Q: How does an antibody grip a site made mostly of loops, with acidic side chains and exposed backbone that water already satisfies? The target is NirD, the small subunit of nitrite reductase from Gammaproteobacteria.

Target: MNSAALHLVAVTTPWQVVCRLTDIAPDTGVCAWHKGEQVALFRLGHSEQVFAISNYDPVGGANVLSRGIVGSIGERLVVASPLYKQHYDLQTGECLEDDSVTLKVWPVRVEQGDILLG

Starting antibody Fv: VH: EVQLVESGGGLVQPGGSLRLSCAASGFSISNYIIHWVRQSPGKGLEWVARIIIRNGNTRYADSVKGRFTISADTSKNTAYLQMNSLRAEDTAIYYCSRFRKDRDIKRAYWGQGTLVTVSS VL: DIQMTQSPILLSASVGDRVTITCRASQDIDKLFAWYQQRTNGSPRLLIYSASKLASGVPSRFSGSRSGTDFTLTISSLQPEDEADYYCQQRYSYPFTFGAGTKVEIK

The predicted pose of the binder on its target:
Amino acid sequence: MNSAALHLVAVTTPWQVVCRLTDIAPDTGVCAWHKGEQVALFRLGHSEQVFAISNYDPVGGANVLSRGIVGSIGERLVVASPLYKQHYDLQTGECLEDDSVTLKVWPVRVEQGDILLG
Amino acid sequence: EVQLVESGGGLVQPGGSLRLSCAASGFSISNYIIHWVRQSPGKGLEWVARIIIRNGNTRYADSVKGRFTISADTSKNTAYLQMNSLRAEDTAIYYCSRFRKDRDIKRAYWGQGTLVTVSS
Amino acid sequence: DIQMTQSPILLSASVGDRVTITCRASQDIDKLFAWYQQRTNGSPRLLIYSASKLASGVPSRFSGSRSGTDFTLTISSLQPEDEADYYCQQRYSYPFTFGAGTKVEIK
Repeated sequence: MNSAALHLVAVTTPWQVVCRLTDIAPDTGVCAWHKGEQVALFRLGHSEQVFAISNYDPVGGANVLSRGIVGSIGERLVVASPLYKQHYDLQTGECLEDDSVTLKVWPVRVEQGDILLG
Repeated sequence: EVQLVESGGGLVQPGGSLRLSCAASGFSISNYIIHWVRQSPGKGLEWVARIIIRNGNTRYADSVKGRFTISADTSKNTAYLQMNSLRAEDTAIYYCSRFRKDRDIKRAYWGQGTLVTVSS
Repeated sequence: DIQMTQSPILLSASVGDRVTITCRASQDIDKLFAWYQQRTNGSPRLLIYSASKLASGVPSRFSGSRSGTDFTLTISSLQPEDEADYYCQQRYSYPFTFGAGTKVEIK
């Protein structure tokens, strides 16, 4: 993709409201549909800090990550897959156990109680 | 065949700059994490930096933070390490590497390395 | 940073011997740990990932195990081509630090 096309896409891709912050219980995840993909949204505690990663677990071959257990390993905030327990970094999409696996990470923000994906 | 080929090493004076390249073939780097690791007689193997190509996220060892910049150009299937303000302790063989998971193949691929010598 | 303490520094053994190399982490790192082999004039080669999983193309005589913060690489029957330096690496937190290495020599 050339530089001009990338710049144009970034300018014309609006943020989309996908749910309310209150739809996500503290330290849990929900699945949202965005741009034809399942997106796992995770809320950190009672805060407005929300993370958005692909719901598809490429190691397990299923859309299950929103049902995973949120936690931390060292300094990294992670979700543990319910299928094989591997850990994905919520900020970067890295699989901690396997560098060959990364998840798509979505831009996300909270505005006036709405969760928006980019 | 998956290959990584490092280039751009050489002799440089302290305070100088070099840009290393990691040219990939046999796979697209777009879906991978590329790491730079260096090896010297005094410090052995030392992780330097990595880039998650898909989202551009970077991470650096404290010893190089602010002086080195990792980047990639997916149209050239190449990752880069820009090294500025070089010091004698940066003298090492620099490797780029990645893991590949392709069906049943789980391995790390490392290039042959490129030597950087920083001499006072 | 997490320190990885490798032992022995030098190991001399005969073909057919069982060889054990250890690496101790300075803190709990779960199983986020790898072993590498580097032959003379070669690049590092992944042997073991996730503490105990064998990388593709690595002979079954290699195995890894974990007990708490102690990690072990075992070669069940040493072969001439196993003469190399061996390194451990933690992959728990950045920076991903390496052990100082173990040189394995054939008598």

A: It has to replace that water with well-placed partners. The structures and binding verdicts here are all computed, and none has been checked by experiment. H: and L: mark the heavy and light chains, each numbered sequentially, and target residues carry no prefix.

At the start, H:R50 forms a salt bridge with E94, L:R91 forms another with D99, and L:Y92 lies against I73 and G74.

Q: H:N31->D, H:I33->V, H:K101->L and H:D102->L together: keep or toss, binding-wise?

A: Keep; predicted binding improves. In CDR-H1, H:D31 gains a backbone hydrogen bond to T102, which the asparagine only grazed. Position H:33 trades contact with T102 for backbone pairing with D99. In CDR-H3, both leucines hydrogen-bond through their backbones to D98, and H:L102 nestles against V59, Q86, E97 and D98, where the aspartate had no lasting contact. Removing a negative charge beside acidic residues plausibly helps, but no edit can be credited alone. This becomes the running best.

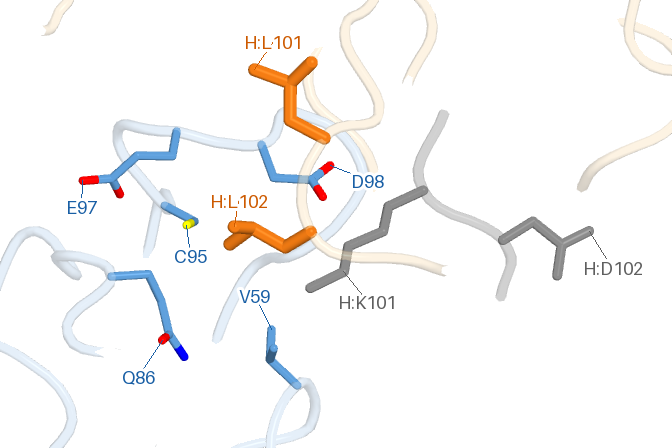
H:D102->L and H:K101->L near V59, Q86, E97 and D98, with old side chains gray, new ones orange and target residues blue. Each close-up shows one of several predicted models, with close polar atoms joined by dashes; the text follows the consensus of the predictions, so the two can differ.

Q: Would the variant with H:I52->V and L:F96->Y outcompete the running best for the target?

A: Yes, the predictions suggest it would. In CDR-L3, the phenylalanine hardly reached R76, whereas L:Y96 rests against it and adds a hydrogen bond, as its hydroxyl allows. The smaller H:V52, in CDR-H2, keeps E94 but lets go of T92 and T102. The new bond is a likely explanation, though the edits are not separated. Both carry forward.

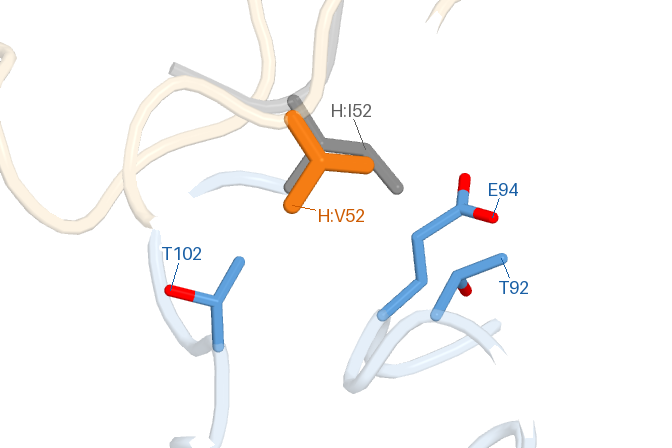
H:I52->V beside T92, E94 and T102.

Q: Does H:F99->M leave binding unchanged?

A: No, predicted binding drops sharply, and the model cannot settle on a placement for the antibody. H:F99, in CDR-H3, presses against D99 and pairs its backbone with D99 and S100. Methionine has the same backbone atoms, so the ring presumably holds this stretch in the shape that pairing requires. Phenylalanine stays.

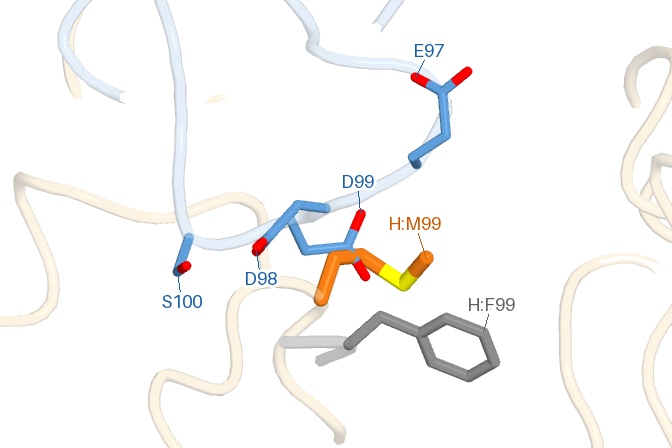
H:F99->M laid onto the earlier pose, near E97, D98, D99 and S100.

Q: Does binding get worse or better with H:F99->T plus L:Y96->R?

A: Much worse, by prediction, with no reliable bound arrangement. Threonine removes the ring beside D99, while arginine replaces the tyrosine bonded to R76 and could bring like charges together. Either might do the damage, and neither is kept.

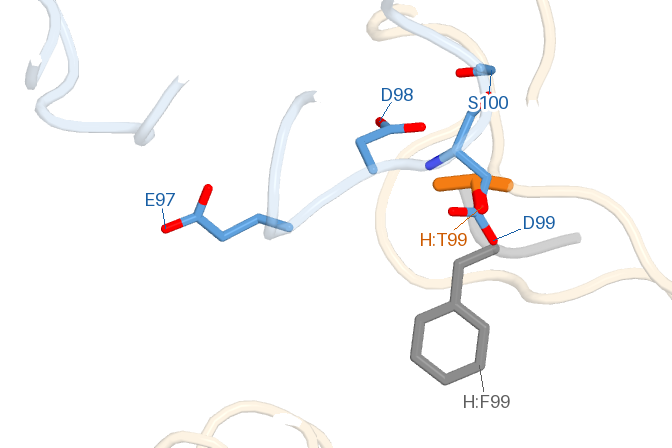
H:F99->T laid onto the earlier pose, near E97, D98, D99 and S100.

Q: What would you expect H:Y32->W, H:R98->Y, L:L32->Y and L:Y94->D to do to the strength of binding?

A: Probably weaken it greatly; the computed docking is too uncertain to read. In the running best, H:Y32 touches S100, H:R98 touches D99, L:L32 touches I73, and L:Y94 hydrogen-bonds to E94. The new rings may crowd the interface, and aspartate could repel E94. All are dropped.

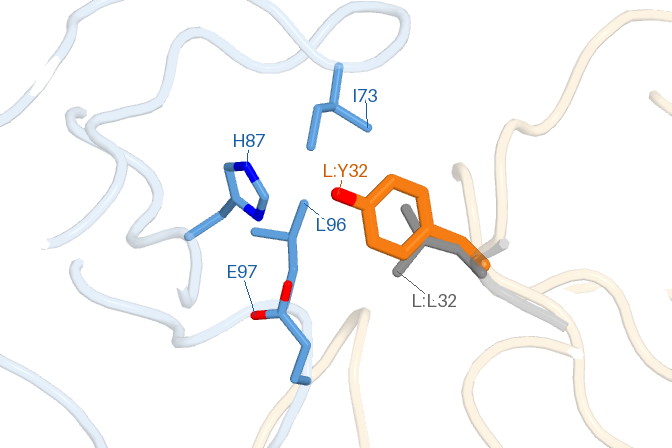
L:L32->Y laid onto the earlier pose, near I73, H87, L96 and E97.

Q: If we swap in H:R54->Q, does the binder hold onto the target any differently?

A: Not really; the predicted hold is about the same, though the pose shifts. H:R54, in CDR-H2, hydrogen-bonds to T102 and lies along L103 and K104. Glutamine instead touches K104 and bonds to the V105 backbone. New contacts with Q91 and T92 appear as CDR-H1 loses links to D99, S100 and T102, which looks like an even trade. Arginine stays.

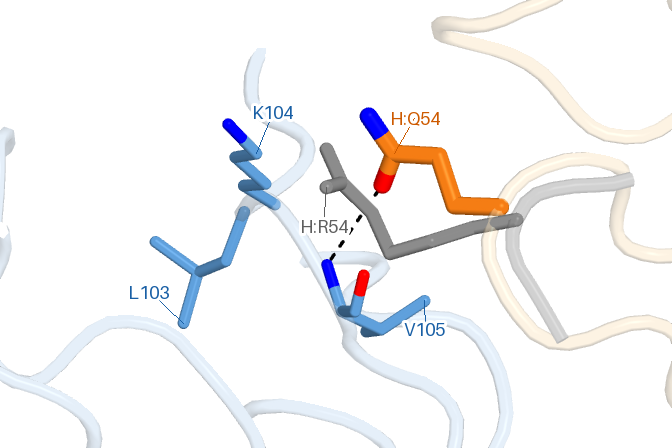
H:R54->Q near L103, K104 and V105, with the old binder laid onto the new pose.

Q: L:S93->W: keep or toss?

A: Toss; predicted binding worsens. The CDR-L3 serine only brushes R76, and tryptophan does lean on it. However, L:R91 loses its backbone bond to R76, L:Y96 no longer rests against that residue, and L:L32 leaves I73. The bulky ring seems to disturb more useful contacts than it adds.

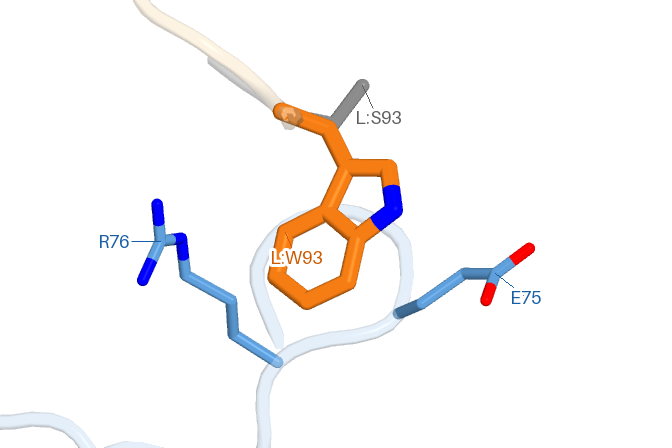
L:S93->W beside E75 and R76.

Q: Would a variant with H:V52->I, L:R91->K, L:Y92->Q and L:Y96->A outcompete the running best?

A: No, it is predicted to lose badly. Lysine preserves the D99 salt bridge and the backbone bond to R76. But L:Q92 gives up the tyrosine's hold on I73, G74 and R76, and L:A96 loses R76 too. The pose shifts, H:I52 meets Q91 and T92 instead of E94, and CDR-H1 loses bonds. Removing the tyrosines is a plausible cause, though not an isolated one. Nothing carries forward.

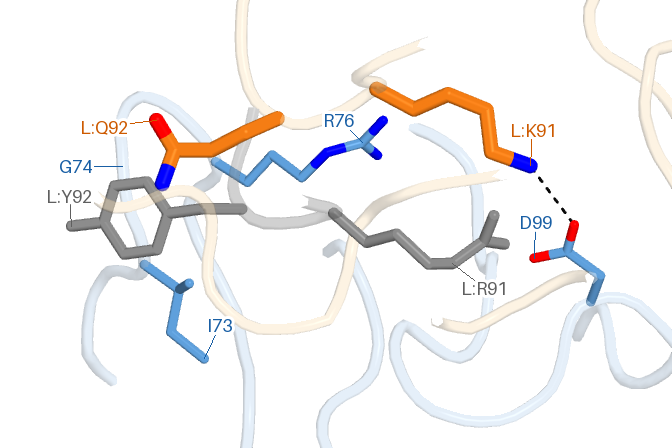
L:Y92->Q and L:R91->K near I73, G74, R76 and D99.

Q: Do H:R50->K, H:F99->H, H:L102->M and L:R91->Y leave binding unchanged?

A: No, computed binding falls steeply, and no trustworthy complex emerges. The edits alter the salt-bridge partner of E94, remove that of D99, and replace both H:F99 and the leucine against V59. With so many contacts at stake, blame cannot be assigned. The running best stands.

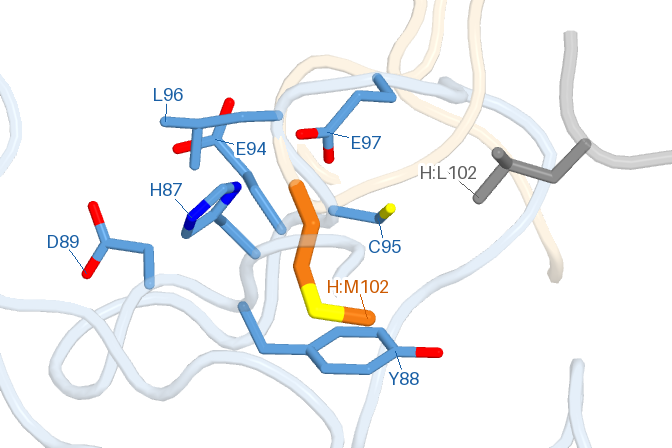
H:L102->M laid onto the earlier pose, near H87, E94, C95, L96 and E97.

Q: Is binding worse or better with H:R54->Y and H:F99->R?

A: Far worse, most likely; the model finds no convincing fit. The arginine bonded to T102 is gone, as is the ring against D99. A positive charge at H:99 might seem suited to an acidic loop, but it does not rescue this pair. Both are discarded.

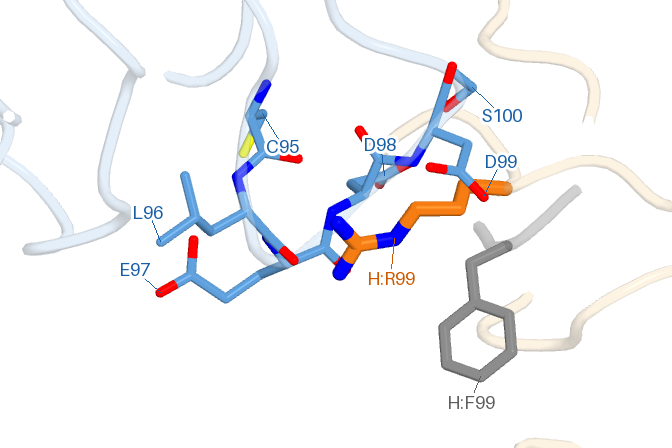
H:F99->R laid onto the earlier pose, near E97, D98, D99 and S100.

Q: What would you expect H:Y32->K to do to binding, if anything?

A: Strengthen it, according to the prediction. Lysine touches S100 just as tyrosine did, but H:R98 and the H:F99 backbone each gain a hydrogen bond to S100. A slimmer side chain may let these neighbors settle closer, and its charge may suit the acidic surroundings, although it forms no salt bridge. It joins the running best.

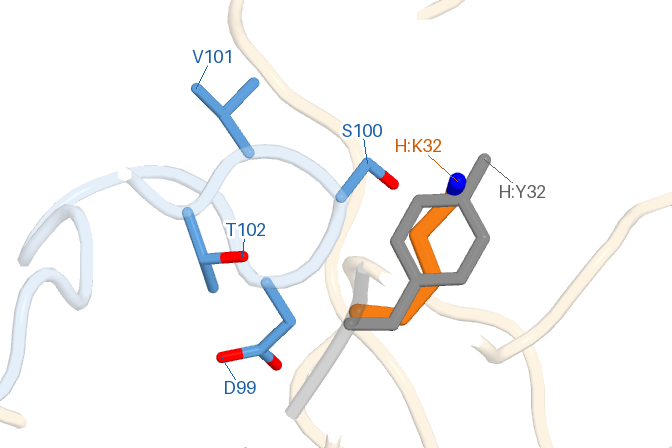
H:Y32->K near D99, S100, V101 and T102.

Q: With H:D31->G, H:R50->H, L:Y92->W and L:Y94->F, does the binder hold on any differently?

A: Yes, its predicted hold is far weaker, and its placement becomes uncertain. Histidine is a poor substitute in the E94 salt bridge, and phenylalanine lacks the hydroxyl for bonding to E94. Tryptophan may fit G74 less well, while glycine may loosen the backbone that meets T102. These possibilities cannot be separated, and no edit is kept.

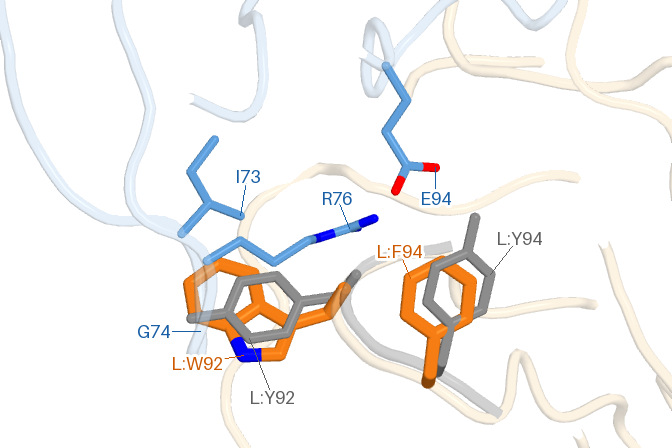
L:Y92->W and L:Y94->F laid onto the earlier pose, near I73, G74, R76 and E94.

Q: H:K32->R with H:L102->Q: keep or toss?

A: Either; predicted binding is about the same. H:R32 adds a bond to the S100 backbone, and H:Q102 exchanges the leucine's snug fit for hydrogen bonds to D98 and S100. Meanwhile, H:R98 and H:F99 lose their recently gained S100 bonds, and L:R91 loses its bond to R76. Gains and losses apparently cancel, so the running best stays.

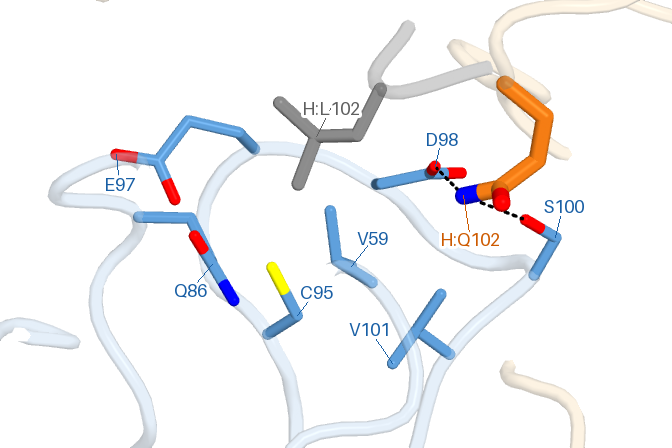
H:L102->Q near V59, Q86, E97, D98 and S100.

Q: Would the H:R54->N variant outcompete the running best?

A: No, it is expected to lose. Asparagine still hydrogen-bonds to T102, but misses that residue's backbone and no longer reaches L103 or K104. L:L32 also slips off I73. Since glutamine holds level here, reach seems to matter more than charge. Arginine is retained.

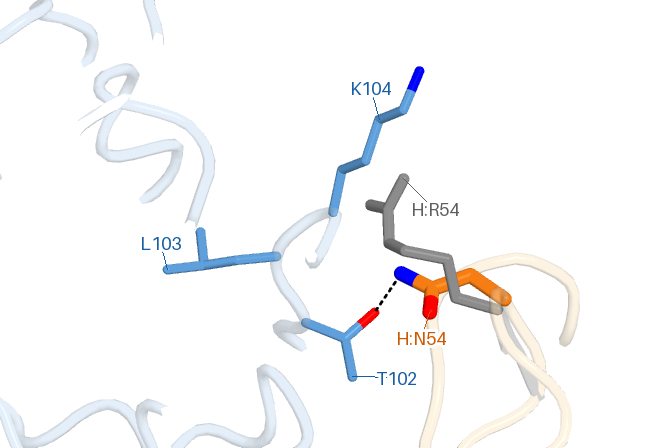
H:R54->N beside T102, L103 and K104.

Q: Which design comes out best overall?

A: The one carrying H:N31->D, H:Y32->K, H:I33->V, H:I52->V, H:K101->L, H:D102->L and L:F96->Y. It is predicted to bind far better than the start, with a confidently modelled interface.

Final design: VH: EVQLVESGGGLVQPGGSLRLSCAASGFSISDKVIHWVRQSPGKGLEWVARIVIRNGNTRYADSVKGRFTISADTSKNTAYLQMNSLRAEDTAIYYCSRFRLLRDIKRAYWGQGTLVTVSS VL: DIQMTQSPILLSASVGDRVTITCRASQDIDKLFAWYQQRTNGSPRLLIYSASKLASGVPSRFSGSRSGTDFTLTISSLQPEDEADYYCQQRYSYPYTFGAGTKVEIK

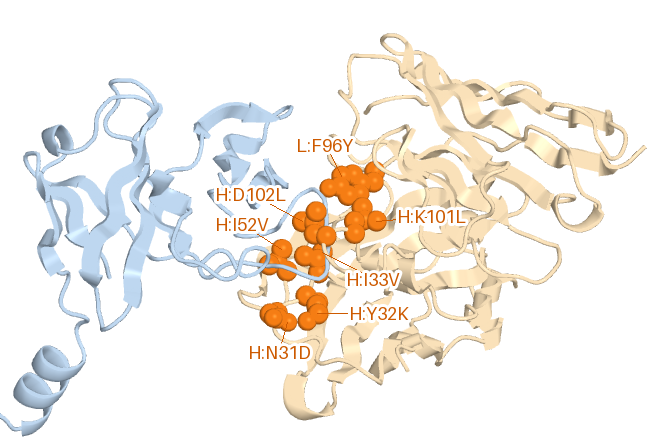
The whole final complex, with the target pale blue, the binder pale orange and side chains that differ from the start as orange spheres.

Q: What does this target want from a binder?

A: The predictions favor backbone hydrogen bonds along D98, D99, S100 and T102, made by H:31, H:33, H:99 and H:101. Phenylalanine at H:99 has the clearest support, since every variant replacing it fares far worse. Nearby, they favor lysine over tyrosine at H:32, a long polar side chain at H:54, and leucine at H:102, where glutamine is tolerated alongside H:R32.

The best models also pair H:R50 with E94 and L:R91 with D99, and place tyrosines at L:92, L:94 and L:96 against G74, E94 and R76, although those positions change only in combinations. The predictions argue against tryptophan at L:93, asparagine at H:54, and replacing several of these charged or aromatic anchors at once.